Substitutions in a minibinder against a pyrin domain-containing protein

The target was a pyrin domain-containing protein from Neobatrachia, possibly a single domain of it.

Target sequence: MGLTVRDALVYALENLEKMGFKKFRNKLPEIEVKPNYRRIPRGKLEDKDWGDVADLIREYYKDVYGVEVTLEVLDKINEKKVAEDLQKQLQNGNRMP

Starting binder sequence: NLIAEIKRAIRRAERNDDDFPDFKRIKERFFEEVEEGRFSEALADASEEERLQLALEILFEYRRIRRRVERRRRRRRRRRRRRRRRRRRRR

Predicted structure:
């Protein structure tokens, strides 16, 4: 597979400035999720880097809903450019060969 | 089938903001089939990667239409406020 969902999530989170990533980790456990999913506990996000957070998102929410949750959190912390870039990556050449 | 149903839902929501809730509901059903592995006959022959790609495309259409619906709702509220102000003032 070319660019995976994991790779796209990591890339998006890496493009957040230090304060942006902190806001993301703080907002992620607060986001409202569908009834058949659970919120990621705040304690699981402590001391996690971009890859760890991407892995947690995929563990809790799978790929499609994980992308949706990520985009919603980015919107709520006013990182709309990062959200647009994530979406464009997943649309434009991020499929397997 | 579900693919035809989601395509119709997108077209309806494009044309009429009142159809957006139906699109949201059908999108959620589609995502459940992709994420949980329960596949309608329409998706049975698609690869896992094709299903993921289609689901992501539907997600992005959903977000685009949602933003437009929200923007139009704000514009209608502003127009209603202006019309009420103009009716109080004679032309």
């Amino acid at each position: 597979m070319g660019l995976t969902v994991r790779d796209a999530l990591v890339y998006a989170l890496e493009n957040l400035e230090k304060m942006g990533f902190k806001k993301f980790r703080n907002k992620l456990p607060e986001i409202e999720v569908k009834p058949n999913y659970r919120r990621i506990p705040r304690g699981k996000l402590e001391d996690k880097d971009w890859g760890d957070v991407a892995d947690l998102i995929r563990e809790y929410y799978k790929d499609v809903y994980g992308v949706e949750v990520t985009l919603e959190v980015l919107d709520k912390i006013n990182e709309k450019k990062v959200a647009e870039d994530l979406q464009k990556q997943l649309q434009n050449g991020n499929r397997m060969p | 089938n579900l693919i035809a149903e989601i395509k119709r839902a997108i077209r309806r929501a494009e044309r009429n903001d009142d159809d957006f809730p139906d699109f949201k509901r059908i999108k959620e059903r589609f995502f459940e089939e992709v994420e949980e592995g329960r596949f309608s006959e329409a998706l049975a022959d698609a690869s896992e990667e094709e299903r993921l790609q289609l689901a992501l495309e539907i997600l992005f259409e959903y977000r685009r239409i949602r933003r437009r619906v929200e923007r139009r709702r704000r514009r209608r509220r502003r127009r209603r406020r202006r019309r009420r102000r103009r009716r109080r003032r004679r032309r």

All structures and changes in binding described here were predicted by computer, not measured in the lab.

1. The first candidate carried the binder substitutions F31->Q, E49->H, L56->N and R66->H. Predicted affinity decreased sharply from that of the starting design, and the model could not place the binder with confidence. F31, in the binder's second helix, had rested against target V64. In its third helix, L56 had met target V67, E49 had touched target M1, and R66 had formed a salt bridge with target E72. Polar amides make poor partners for valines, and histidine is mostly uncharged, so both nonpolar contact and charge pairing may have suffered.

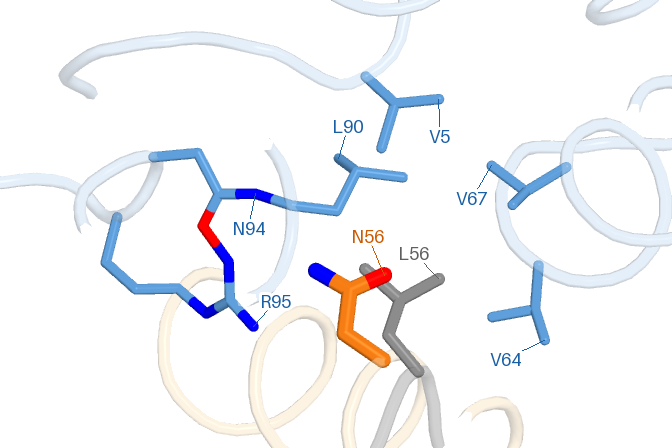
L56->N overlaid on the earlier pose near target V5, V64 and V67, with the old side chain gray, the new one orange and target residues blue. Throughout, dashed lines are the polar contacts of just the one model drawn; the discussion ignores those that don't recur across predictions.

2. With E28->D, E35->L and L59->Y, the binder was predicted to bind far more weakly, with no reliable placement. E28 had paired with target K34, while E35 had lain against target K62 and V64 and hydrogen bonded to the backbone of V64 and Y65. A leucine side chain cannot form such bonds. Tyrosine may also have been too large for the space that L59 filled against target V67 and E68.

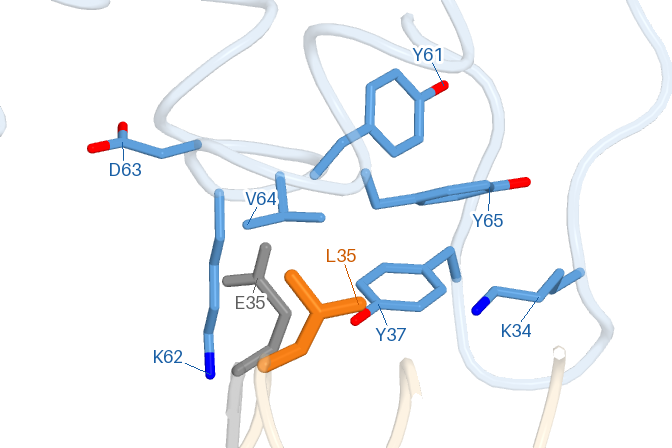
E35->L beside target K62, D63, V64 and Y65.

3. This candidate combined E35->L, E49->R, L56->V and R63->T. By the model it was much less likely to bind, and its position was uncertain. R63, in the third helix, had lain along target L71 and formed salt bridges with target E72 and D75. Threonine has neither the reach nor the charge for that role. The side-chain hydrogen bonding at 35 was removed again, and valine offered target V67 less than L56 had.

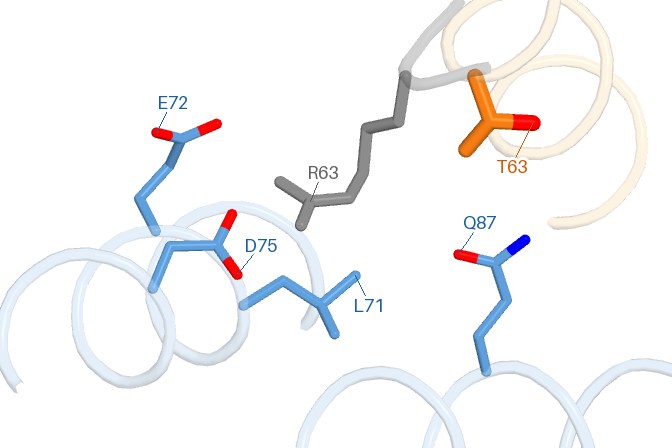
R63->T overlaid on the earlier pose, with target L71, E72 and D75.

4. V34->A, E36->G, L56->I and L59->F came next, and predicted affinity fell steeply, leaving no dependable pose. V34 had only grazed target V64, and E36 had no lasting contact, although glycine there could have loosened the second helix. Both leucines had rested on target V67. Their replacements were still hydrophobic, which suggested that shape might matter here too: isoleucine branches closer to the backbone, and phenylalanine is broad and flat.

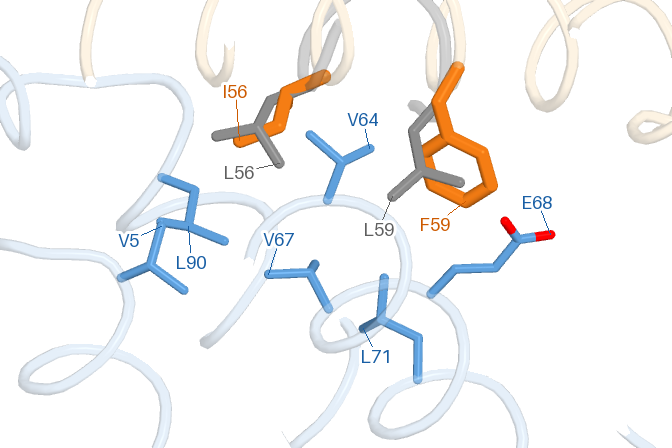
L56->I and L59->F overlaid on the earlier pose, around target V64, V67 and E68.

5. A candidate with E35->Y, L56->G, R63->Q and R67->V was predicted to bind much more weakly, and no trustworthy complex emerged. R67 had made no persistent contact, so the other substitutions were likelier causes. Glycine left no side chain to cover target V67, glutamine could not form salt bridges with target E72 and D75, and tyrosine put a bulky ring where a carboxylate had met the target's backbone.

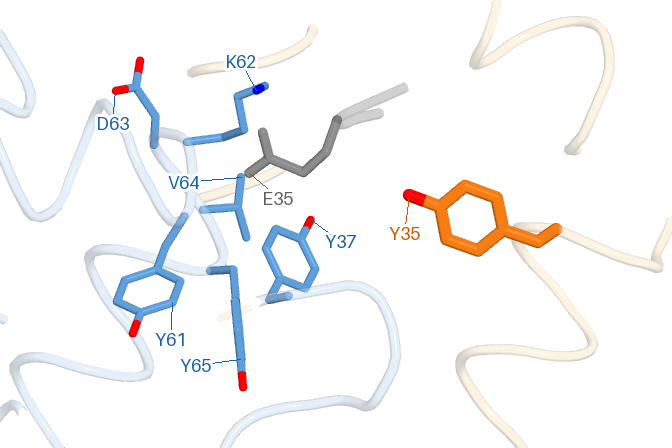
E35->Y overlaid on the earlier pose, near target D63, V64 and Y65.

6. The substitutions E28->Q, F31->Y, Q53->Y and L59->R made binding far less likely, by the model, and the binder's position was unresolved. Glutamine removed the charge that had paired with target K34, and tyrosine at 31 added a hydroxyl near target V64. Q53 had only brushed target L90, N94 and R95. Arginine at 59 might in principle have paired with target E68, but it also brought a charge next to the nonpolar V67.

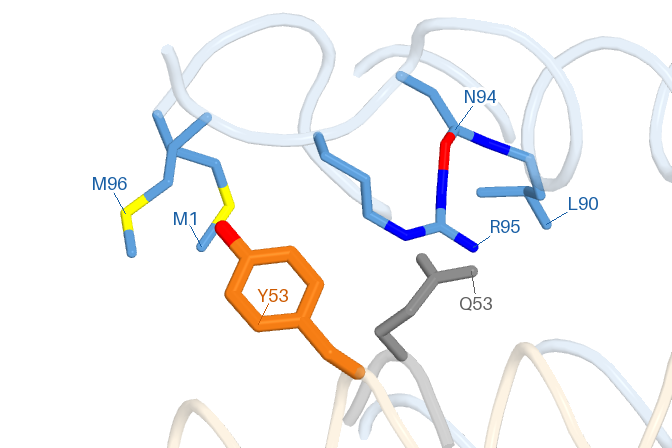
Q53->Y overlaid on the earlier pose, with target L90, N94, R95 and M96.

7. E35->M, E36->R, L52->A and R63->K were tried together. The result was a large decrease in predicted affinity, without a credible pose. Methionine could not replace the hydrogen bonds of E35, and alanine shortened the side chain with which L52 had reached target V5. Lysine kept the charge at 63 but lacked the broad guanidinium group that can help arginine bridge neighbouring acids. Its own effect could not be separated from the rest.

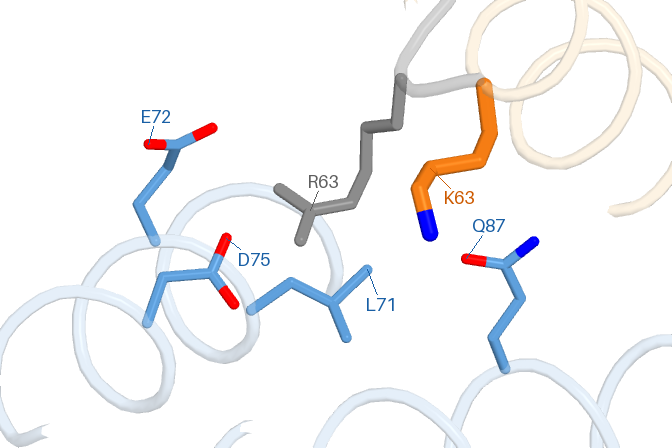
R63->K overlaid on the earlier pose, facing target L71, E72 and D75.

8. Carrying E35->R, E49->K and L56->H, this candidate was predicted to bind far more weakly and could not be positioned reliably. Arginine reversed the charge at 35, close to target K62, and replaced a hydrogen bond acceptor with a donor. Histidine set a polar ring where leucine had met target V67. Either seemed a likelier cause than disturbing the contact between E49 and target M1.

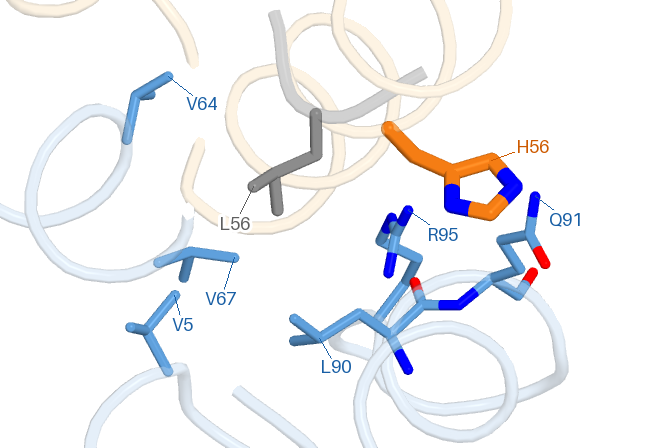
L56->H overlaid on the earlier pose, among target V5, V64, V67 and L90.

9. This candidate had F31->Y, E35->F, E49->D and L59->A. Predicted affinity dropped heavily, again with an uncertain pose. Phenylalanine at 35 offered no side-chain hydrogen bonds to the target's backbone, and alanine at 59 probably left a gap over target V67 and E68. Since both larger and smaller replacements for L59 had now appeared in weaker predictions, leucine may have been a close fit.

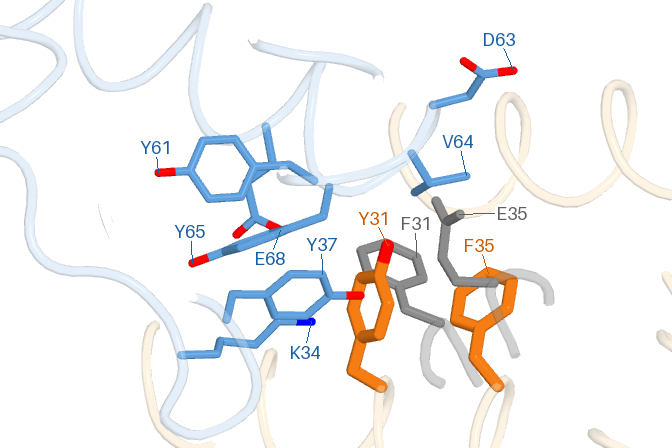
E35->F and F31->Y overlaid on the earlier pose, near target D63, V64 and Y65.

10. With K7->A, F31->I and R67->V, predicted affinity increased over the starting design. I31 lay against target V64, as F31 had, while positions 7 and 67 made no lasting contact before or after. Elsewhere, binder E35 gained a hydrogen bond to the backbone of target D63, and binder L56 came to touch target V64. Binder E28 lost its salt bridge with target K34, but also its unfavourable closeness to target E68. The smaller isoleucine may have let the helices settle around the target's V64, though it was not tested alone. All three substitutions were carried forward in what became the best design so far.

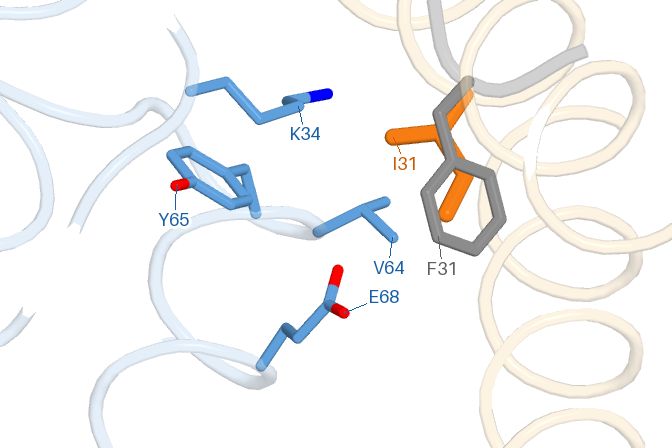
F31->I with target K34, V64, Y65 and E68.

11. E32->H, E49->L, L59->F and F60->Q were added to the best design so far. By the model, binding became much less likely, and no pose was convincing. F60, in the third helix, had lain against target Q87, L90 and Q91, and glutamine offered far less nonpolar surface there. Phenylalanine at 59 may again have crowded target V67 and E68. E32 had made only a faint contact with target N36.

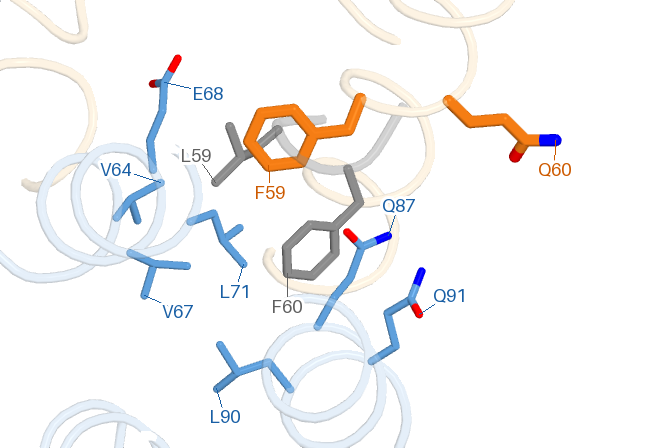
F60->Q and L59->F overlaid on the earlier pose, with target V67, E68, Q87, L90 and Q91.

12. The candidate with D22->E, E35->D, E49->D and R88->F was predicted to bind more tightly than the best design so far. D35 stayed against target K62 and V64, and its hydrogen bonds to the target's backbone at D63 and V64 were joined by one at Y65. Unlike the earlier replacements at 35, aspartate kept the carboxylate, and its shorter reach may have suited this stretch of backbone. Binder I31 also gained contact with target Y65, and binder E32 a hydrogen bond to target N36. D49 no longer held target M1, suggesting that this contact was dispensable, and positions 22 and 88 stayed out of the interface. No substitution could be credited alone, and all four were carried forward in the new best design so far.

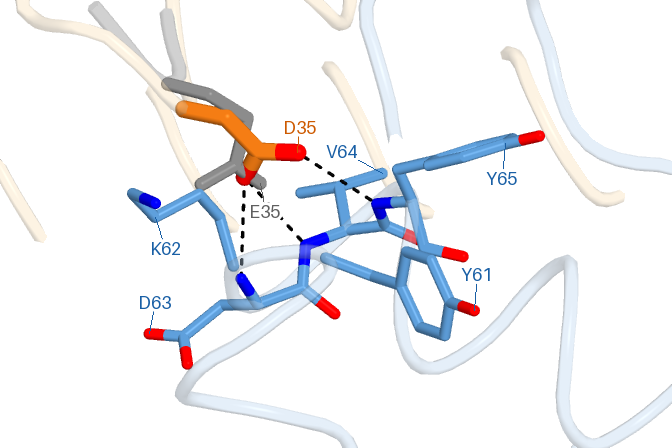
E35->D beside target K62, D63, V64 and Y65.

13. After E28->S, E57->N and F60->I, predicted affinity was essentially unchanged. I60 kept contact with target Q87 and Q91 but lost L90, and S28 only skimmed target K34, against which E28 had rested. N57 made faint new contacts with target L90, Q91 and N94 to M96, while binder Q53 gained a hydrogen bond to the backbone of target L90. Gains and losses may have cancelled, and an aromatic ring at 60 did not appear essential. These substitutions were not kept.

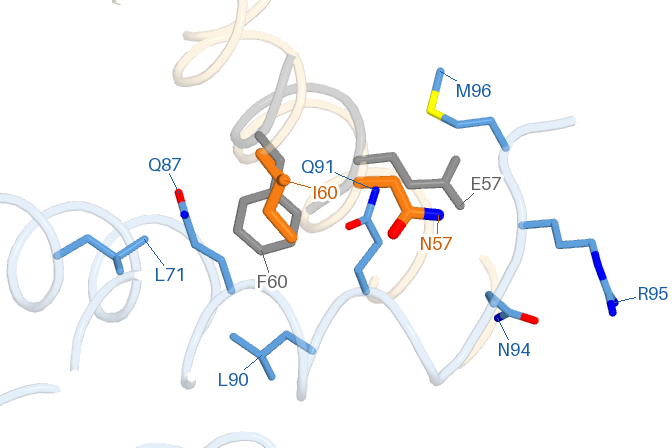
F60->I and E57->N near target Q87, L90, Q91 and N94.

14. L59->S, R63->N and R66->E gave a large fall in predicted affinity relative to the best design so far. S59 hydrogen bonded to target E68 but no longer covered target V67. Neither N63 nor E66 held any lasting contact, so the salt bridges to target E72 and D75 disappeared, along with the contact with target L71. The new hydrogen bond apparently could not make up for these losses, and target E72 may also have repelled the glutamate at 66.

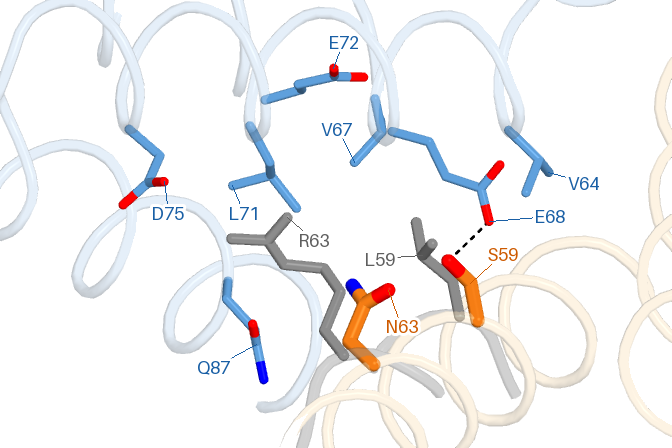
L59->S and R63->N with target V67, E68, L71, E72 and D75.

15. A candidate bearing K27->Y, F60->Y, Y62->N and R63->L was far less likely to bind, by the model, and had no well-defined placement. K27 had formed a salt bridge with target E68, which binder Y62 had only brushed. Leucine at 63 might still have suited target L71, but could not pair with E72 or D75. Removing positive charge from both helices seemed a likelier cause than adding a hydroxyl at 60.

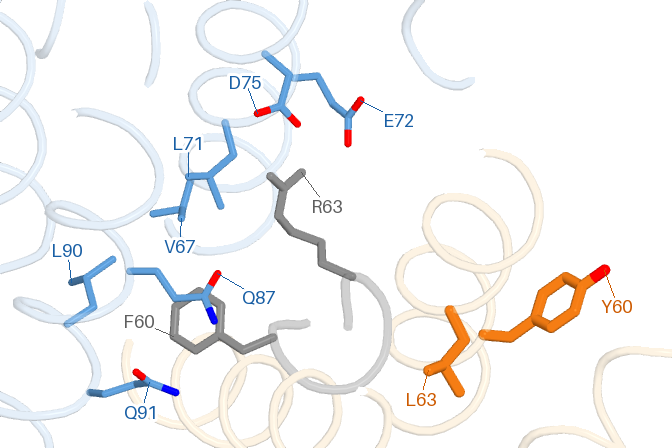
F60->Y and R63->L overlaid on the earlier pose, with target L71, E72, D75 and L90.

16. With L52->F, L59->H and R66->Y, the binder was predicted to bind much more weakly than the best design so far, and its position was again in doubt. Rings replaced the leucines that had fitted against target V5 and V67, possibly crowding both sites, and tyrosine removed the salt bridge from position 66 to target E72.

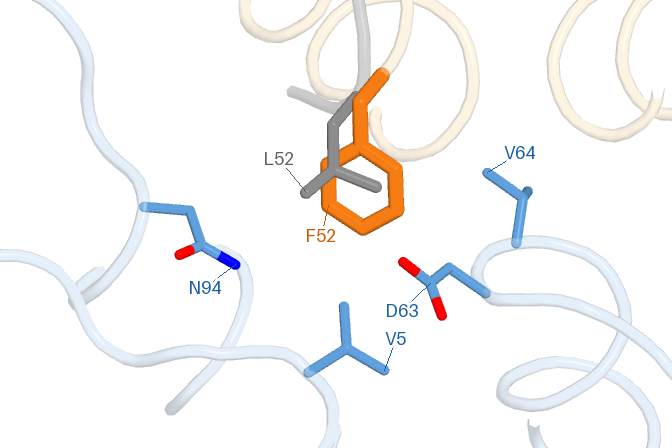
L52->F near target V5, D63, V64 and N94.

The best design overall was candidate 12, which carried K7->A, D22->E, F31->I, E35->D, E49->D, R67->V and R88->F. It had a confidently modelled interface and was predicted to bind far more tightly than the starting design.

Final binder sequence: NLIAEIARAIRRAERNDDDFPEFKRIKERFIEEVDEGRFSEALADASEDERLQLALEILFEYRRIRVRVERRRRRRRRRRRRRRRRRFRRR

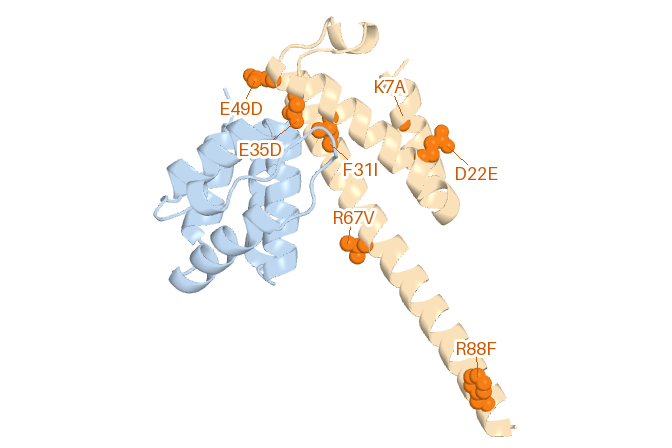
The final complex, with the target pale blue, the binder pale orange and side chains that differ from the start as orange spheres.

Because substitutions always came in groups, preferences at single positions remained inferences. The predictions favoured a closely fitting nonpolar centre, with binder I31, A55 and L56 against target V64, L56 and L59 against target V67, and L52 against target V5. Position 60 appeared to need a sizeable hydrophobic side chain near target Q87, L90 and Q91, with isoleucine tolerated in place of phenylalanine in one combination.

Around that centre, the predictions favoured a carboxylate at binder position 35, aspartate in the best design, to hydrogen bond with the target's backbone from D63 to Y65. They also favoured positive side chains facing the target's acids: K27 for E68, R63 for E72 and D75, and R66 for E72. Binder E32 and Q53 added hydrogen bonds, to target N36 and to the target's backbone from N94 to M96 respectively. The changes to avoid, by the model, were losing the acid at 35, replacing the leucines at 52, 56 or 59 even with other hydrophobic residues, and giving up the basic residues at 27, 63 and 66.